# A Minibinder for a GFA Family Protein, Step by Step

The target is a GFA family protein from Phenylobacterium; the stretch used here may be one domain of it. The family is named after a glutathione-dependent formaldehyde-activating enzyme. Every structure and every verdict on binding below was computed, and none was measured.

Target sequence: MSEPANVRVCHCRLCQRWTGAPFFARAIFLAETFEWSGETTSAETSPRIVRRSCARCGTPLFACPNDPPARIGVAIATCDDRDALTPTVHIWTSAKVGWLSLDDGLDQDLETYVARPPRS

Starting minibinder, 69 residues: NLSNAEIVREVLERGGLSPEQERLLRAAAEMGMDFVPYMRRRGIRSFRELIASLLQLFRDEDNFLDSML

Modelled complex:
Amino acid sequence: MSEPANVRVCHCRLCQRWTGAPFFARAIFLAETFEWSGETTSAETSPRIVRRSCARCGTPLFACPNDPPARIGVAIATCDDRDALTPTVHIWTSAKVGWLSLDDGLDQDLETYVARPPRS
Amino acid sequence: NLSNAEIVREVLERGGLSPEQERLLRAAAEMGMDFVPYMRRRGIRSFRELIASLLQLFRDEDNFLDSML
Repeated sequence: MSEPANVRVCHCRLCQRWTGAPFFARAIFLAETFEWSGETTSAETSPRIVRRSCARCGTPLFACPNDPPARIGVAIATCDDRDALTPTVHIWTSAKVGWLSLDDGLDQDLETYVARPPRS
Repeated sequence: NLSNAEIVREVLERGGLSPEQERLLRAAAEMGMDFVPYMRRRGIRSFRELIASLLQLFRDEDNFLDSML
């Protein structure tokens, strides 16, 4: 599997509703490096973003732009190597459920993702 | 103090937004943007300034799409 551009935990309300969980951890890949097979159902839940779930079991799988996608956000929980896909940031923490404490030392962005230099 | 739903309603009722701008405003609300704290953090004092701030955010389409992914 190629290296993701980043791995993040999103706390926005769309991610919460789509997954049924308090957050959605995803790895961002260049679309050209990601292949998917199998039947999916889709929903356009925000402008120009389509979210795809497994047609058999309903598992949230990935999100990508409607246009020719440059990037794709893959649910890390559905990856065999999920433990190696380590988040570096929480985003949309302004929408985080109030009972969850974030004590993992990761950067926190209140809304949109803030790009950072790669850690050496 | 206006709720997030009241803010969206007020901005939409004023008019002047393109359909894409309306979709982005609604998407920000659905993603859980808390407009009053957002405006306070950025020194935004009017709905006109709010829309300008959101348009600036959406101008960098890759950054906004990254946030939605």

The starting design is a small bundle of helices, and three regions of it met the target. Helix 2 lay along the target's 12–17 stretch and its loop at P47: binder M31 sat among C12, L14 and W92 and shared a backbone-to-backbone hydrogen bond with R13, while E30 covered L14. On another side, binder R41 paired its positive charge with the target's E111, and L57 rested on T112. The C-terminal end, D66 to L69, ran past target R8, R26, I49 and R71, combining backbone hydrogen bonds with greasy contacts. Each step below tried one or two swaps on the reference, meaning the best design so far.

1. The first step made two swaps, E10->R in helix 1 and M68->L in helix 5. Given both, the binder was predicted to bind the target better, and it became the new reference. Residue 10 had no steady target contact before or after. L68 kept M68's place against target S46 and I49, along with its backbone hydrogen bond to R51. Leucine is as greasy as methionine, so it plausibly suits this spot, but the pair was tested together and neither swap can claim the gain.

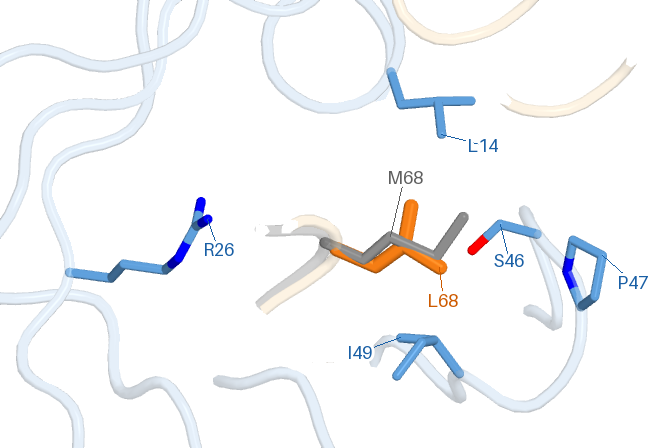
Close-up of M68->L, with the old side chain gray, the new one orange and target residues L14, R26, S46, P47 and I49 blue. Only one of the repeated predictions is pictured each time, with dashes for its possible hydrogen bonds; the text follows the consensus of the predictions, so the two can differ.

2. Next came R23->L and A28->I, both in helix 2. When they were introduced, the modelled complex was weaker, and the reference stayed as it was. Locally both looked useful: L23 reached target P47 and I28 filled in against W92. Elsewhere, binder Y38 and L57 lost their contacts with the target's E111. The added bulk at 28 may have disturbed the fit, though the contacts do not settle it.

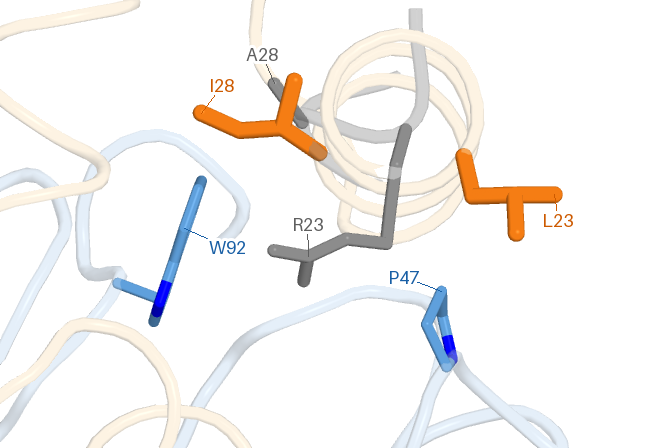
Close-up of R23->L and A28->I, with target residues P47 and W92.

3. This step paired M31->A in helix 2 with L57->M in helix 4. As for the two together, the binder ended up with better predicted binding, and they were carried forward. A31 gave up target L14 but kept C12, W92 and the backbone bond with R13. M57 kept E111 and let go of T112, which F58 also lost. Binder N63 gained a side-chain hydrogen bond to the backbone of Y113. A smaller residue at 31 may have relieved crowding, but the swaps were not separated.

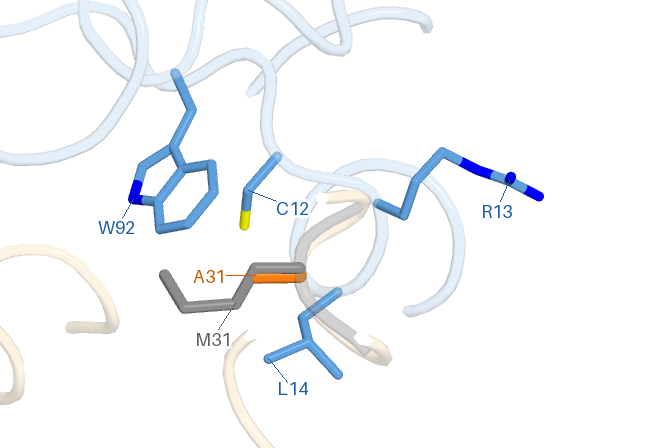
Close-up of M31->A, with target residues C12, R13, L14 and W92.

4. A single swap followed at the C-terminal residue, L69->H. As a variant of the reference, it was predicted to be a far weaker binder, and it was dropped. L69 had nestled among target R26, I49, A63 and C64. H69 held on to the first three and added a backbone hydrogen bond to R26, but S67 next door lost its bonds to R26 and W92. The likely reason is polarity: histidine is a poorer match than leucine for a largely greasy pocket.

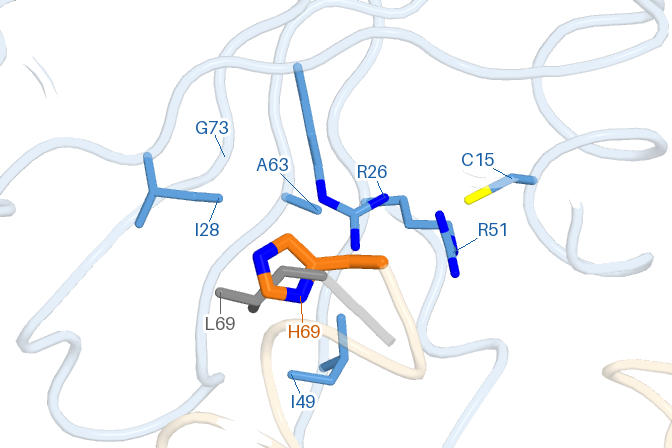
Close-up of L69->H, with target residues C15, R26, I28, I49, R51, A63 and G73.

5. Here A31->L in helix 2 was combined with N63->A in helix 5. If the binder is given this pair, the prediction is that it will bind the target much worse, so the reference was kept. L31 regained target L14 while keeping C12, W92 and the bond with R13. A63 could no longer make N63's hydrogen bond to the backbone of Y113, since alanine's side chain has no polar group. That loss probably hurt, but the bulkier residue 31 may have contributed too.

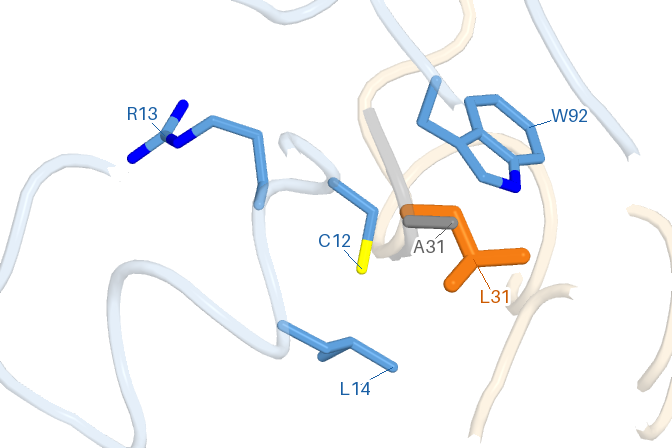
Close-up of A31->L, with target residues C12, R13, L14 and W92.

6. The sixth step was a lone swap in helix 2, L24->Y. When it was introduced, the modelled complex was far tighter, and it became the new reference. The contacts explain little of this. L24 had no steady target contact, and Y24 only grazed R48. Elsewhere, binder M33 met target E111 and D66 settled against I28 and R71, while E61 lost its salt bridge with R48 and S67 lost hydrogen bonds to R26 and W92. The swap was made alone, so the predicted gain belongs to it, whatever the cause.

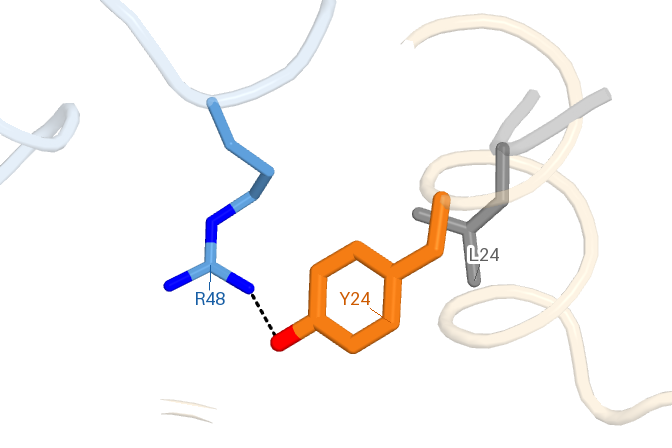
Close-up of L24->Y, with target residue R48.

7. D62->E in helix 5 came next. As for this swap, the binder ended up with predicted binding about the same as before, and the reference did not change. D62 had lain against target R71 in a salt bridge, and E62 did exactly the same. Both side chains carry a negative charge and differ by one carbon in length, which likely explains the tie.

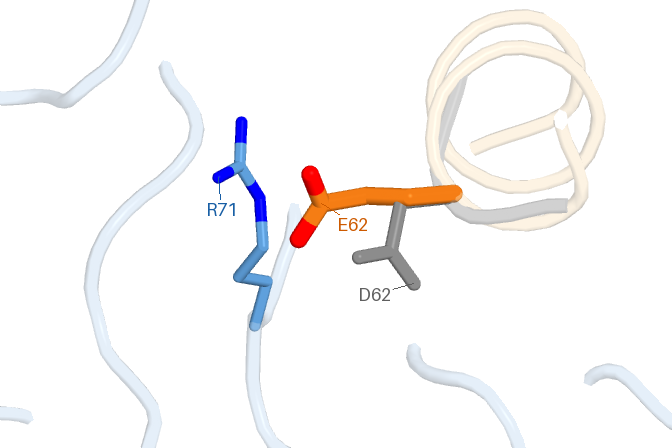
Close-up of D62->E, with target residue R71.

8. Two neighbors in helix 2 changed together, E30->N and A31->Y. As a variant of the reference, the double swap was predicted to be a far weaker binder and was set aside. N30 kept the backbone hydrogen bond to target R17 but lost its cover over L14. Y31 gained L14 and S46, the latter with a hydrogen bond. Even so, D66 lost its backbone bond to R26, and S67 its bond to W92. Tyrosine's size at 31 may have been the problem, though the shorter N30 could share the blame.

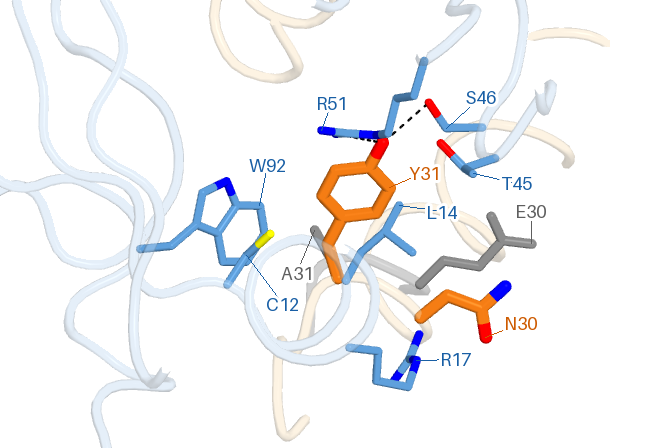
Close-up of A31->Y and E30->N, with target residues C12, L14, R17, T45, S46, R51 and W92.

9. The loop after helix 2 was tested with M33->F. If the binder is given this swap, the prediction is much worse binding, and the reference stood. F33 touched the same target residues as M33, W92 and E111, so the local contacts do not explain the drop. Farther off, binder F64 lost T112 and D66 lost I28. One possibility is that a stiff aromatic ring fits here less easily than methionine's flexible chain.

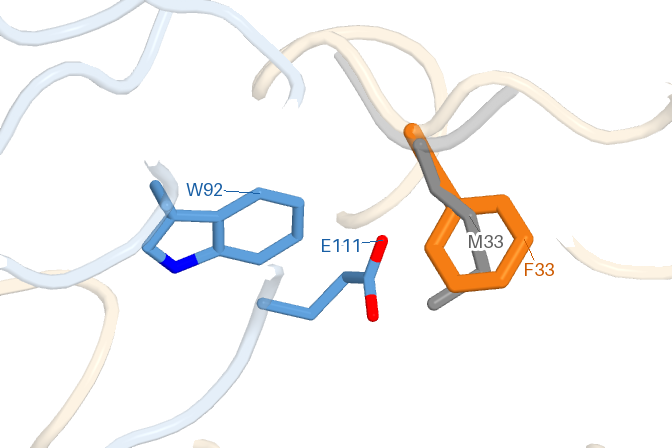
Close-up of M33->F, with target residues W92 and E111.

10. This step joined E20->Q in helix 2 with F64->A in helix 5. When both were introduced, the modelled complex was far weaker, its pose shifted, and the reference was retained. E20 had made a salt bridge with target R48; Q20, with no charge, made no steady contact. F64 had covered T112, and the small A64 did not reach it. Losing a charge pair and a large greasy side chain together probably loosened the interface, in proportions this test cannot give.

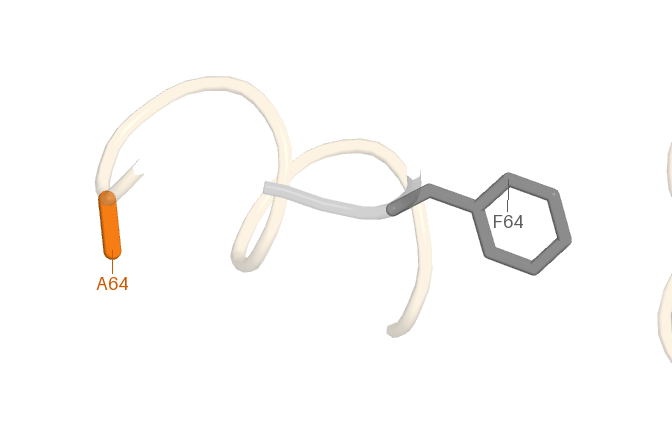
Close-up of F64->A, with the old binder laid onto the new pose and no target residue near enough to draw.

11. R41->F in helix 3 was tried with L68->A in helix 5. As for this pair, the binder ended up with far worse predicted binding, and the model settled on no reliable placement, so new contacts cannot be read. The reference continued. R41 had rested on target L110 and paired with E111; L68 had covered I49 and W92. Phenylalanine cannot replace the charge, nor alanine the bulk, and either loss could matter.

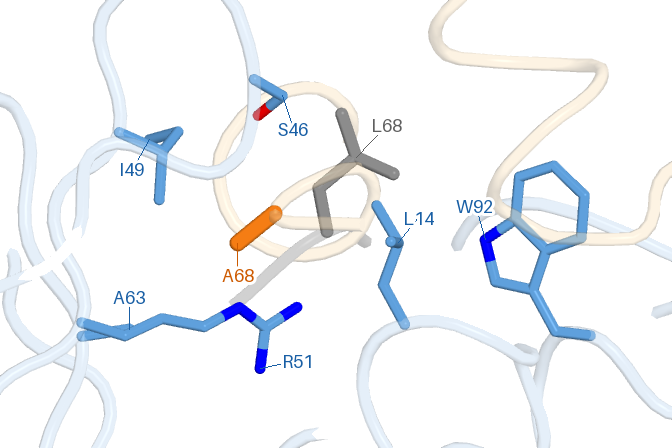
Close-up of L68->A, with target residues L14, S46, I49, R51, A63 and W92.

12. The twelfth step set A31->M in helix 2 beside M39->L in helix 3. As a variant of the reference, the combination was predicted to be a far weaker binder and was not kept. Residue 39 had no steady target contact either way. M31 recovered target L14 and kept its other contacts, yet E20 lost its salt bridge with R48 and F64 lost T112. Suspicion falls on the larger side chain at 31, without proof.

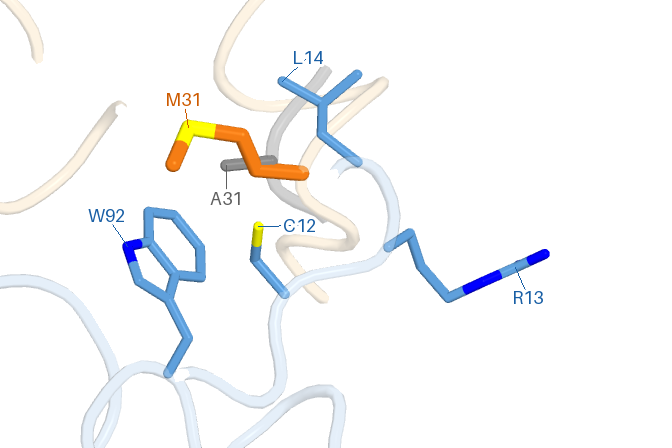
Close-up of A31->M, with target residues C12, R13, L14 and W92.

13. G32->Y, in the loop after helix 2, was paired with L69->W at the C-terminus. If the binder is given both, the prediction is far worse binding; no trustworthy pose emerged, and the reference held. G32 had lain close to target R13 and A95 with only slight contact, while L69 sat among I49, A63, C64, P65 and G73. Both newcomers are large and aromatic, so a clash at either site is plausible.

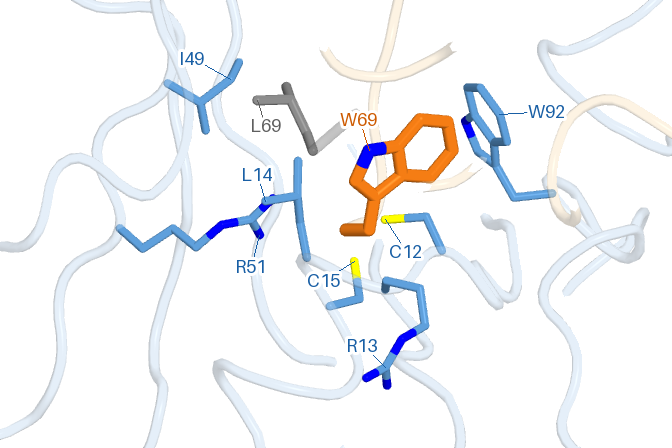
Close-up of L69->W, with the variant laid onto the earlier design's pose and target residues C12, R13, L14, C15, I49, R51 and W92.

14. Two helix 5 neighbors were swapped, F64->L and L65->K. When they were introduced, the modelled complex was far weaker, and the reference remained. L64 lost target T112. K65 formed a salt bridge with the target's D67 but also brought its positive charge near R48, and E20's salt bridge with R48 disappeared. Repulsion between like charges may have contributed, as may the missing aromatic ring at 64.

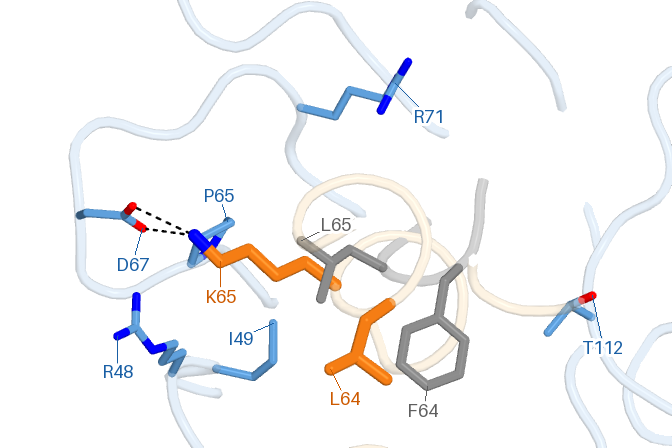
Close-up of L65->K and F64->L, with target residues R48, I49, P65, D67, R71 and T112.

15. R41->W in helix 3 was joined by S67->H in helix 5. As for these two, the binder ended up with far worse predicted binding and no dependable pose, so the reference was unchanged. R41 had paired with target E111. S67 had touched T112, bonded through its backbone to W92 and through its side chain to the backbone of Y113. Tryptophan lacks arginine's charge and histidine is much bulkier than serine, so either could have done the damage.

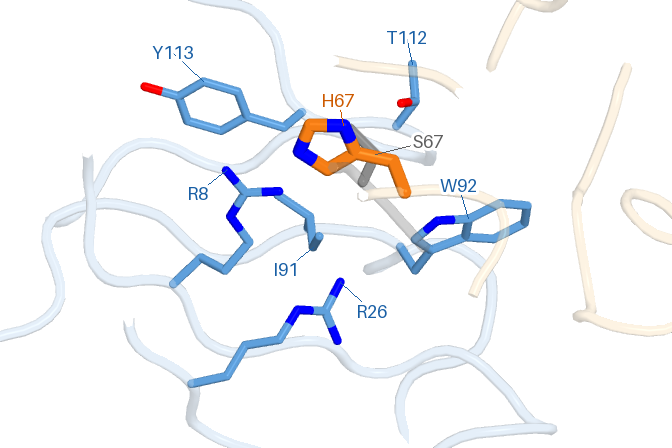
Close-up of S67->H, with target residues R8, R26, I91, W92, T112 and Y113.

16. The C-terminal residue was then swapped alone, L69->M. As a variant of the reference, it was predicted to be an equally effective binder, and the reference was kept. L69's neighbors were target I49, A63, C64, P65 and G73. M69 kept A63 and P65, moved onto R26, I28, R71 and I72, and gained a backbone hydrogen bond to R51. Methionine is greasy and flexible, which probably let it find a comparable fit.

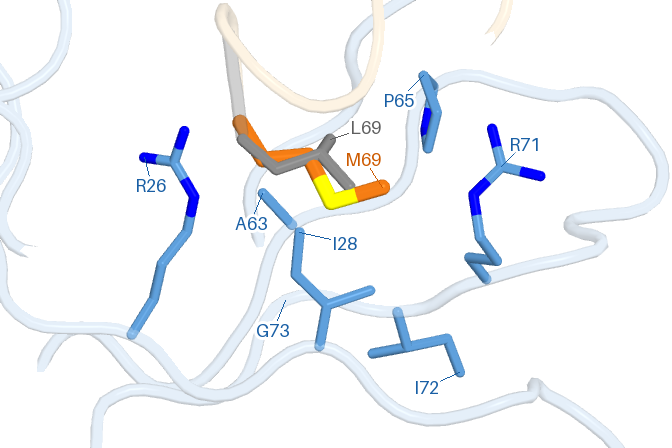
Close-up of L69->M, with target residues R26, I28, A63, P65, R71, I72 and G73.

17. A31->M in helix 2 returned, this time with M57->E in helix 4. If the binder is given this pair, the prediction is much worse binding, and the reference survived. M31 again reached target L14. E57 made new hydrogen bonds to T112 but placed a negative charge near E111, and N63 lost its bond to Y113. Repulsion at E111 is a likely cost, with residue 31 a second suspect.

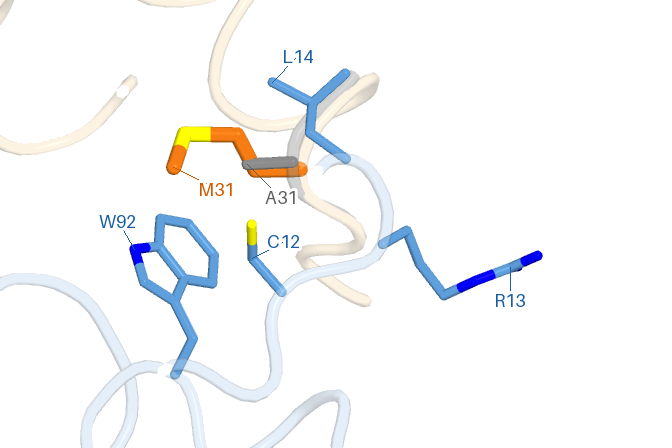
Close-up of A31->M, with target residues C12, R13, L14 and W92.

18. Last came Y38->E in helix 3 with D66->Q in helix 5. When both were introduced, the modelled complex was far weaker, and they were rejected. Y38 had rested on target E111, where E38 instead put like charge close by. D66 had a salt bridge with R71; the uncharged Q66 kept contact with R71 and the backbone bond to R26 but lost the salt bridge and I28. Both changes work against the local charges, and their shares cannot be divided.

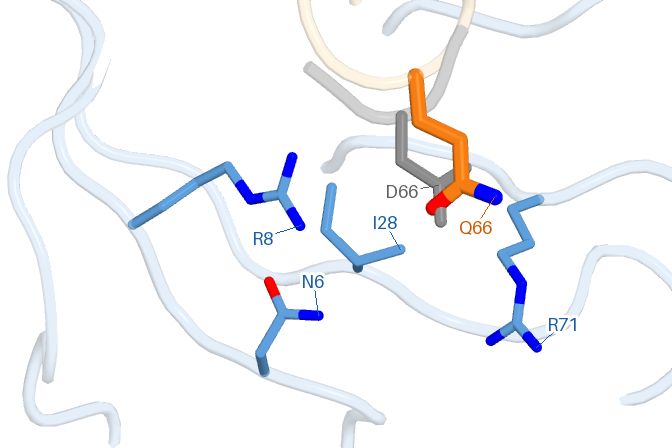
Close-up of D66->Q, with target residues N6, R8, I28 and R71.

The best design overall is therefore the reference set at step 6, carrying E10->R, M68->L, M31->A, L57->M and L24->Y. It was predicted to bind far better than the start.

Final sequence: NLSNAEIVRRVLERGGLSPEQERYLRAAAEAGMDFVPYMRRRGIRSFRELIASLLQMFRDEDNFLDSLL

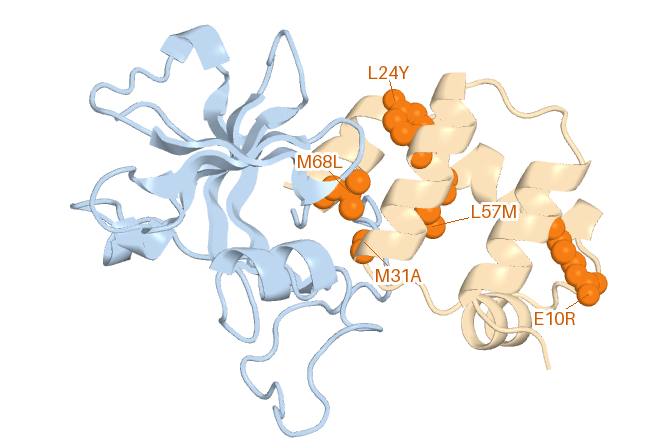
The whole final complex, with the target pale blue, the binder pale orange and the side chains that differ from the start shown as orange spheres.

## What this target wants from a binder

The predictions favor a binder that matches charge at the rim and keeps greasy side chains at its C-terminal end. The target offers positive charge at R48 and R71, which binder E20, D62 and D66 answer with negative groups. At 62, aspartate and glutamate served equally well. Removing the charge at 20 or 66 went with much weaker predicted binding, though always beside another swap.

Around target E111 the need is reversed. R41 supplies the matching positive charge, and both aromatic replacements, each tested with a partner, left no reliable pose. Acids at 38 and 57 also fared badly in pairs, so negative charge there is best avoided.

At the C-terminus, residue 69 wants a flexible, greasy side chain: leucine and methionine tied, histidine alone was much worse, and tryptophan failed alongside a second swap. Leucine suits 68, while alanine there failed in a pair. Phenylalanine at 64 looks worth keeping, since both smaller replacements lost T112, again in pairs.

In helix 2, alanine at 31 is favored. Leucine, tyrosine and methionine all reached target L14 there, yet every design carrying them on the later references ranked far worse. Each had a partner swap, so this is a strong hint, not an isolated result. More contact is not always better. In the loop, methionine at 33 is preferred to phenylalanine, a swap tested alone.

Small polar residues also earn their place: N63 and S67 both reach the backbone of Y113, and their replacements fared poorly in pairs. Finally, tyrosine at 24 brought a large predicted gain with hardly any direct contact, a reminder that contacts alone do not explain every result.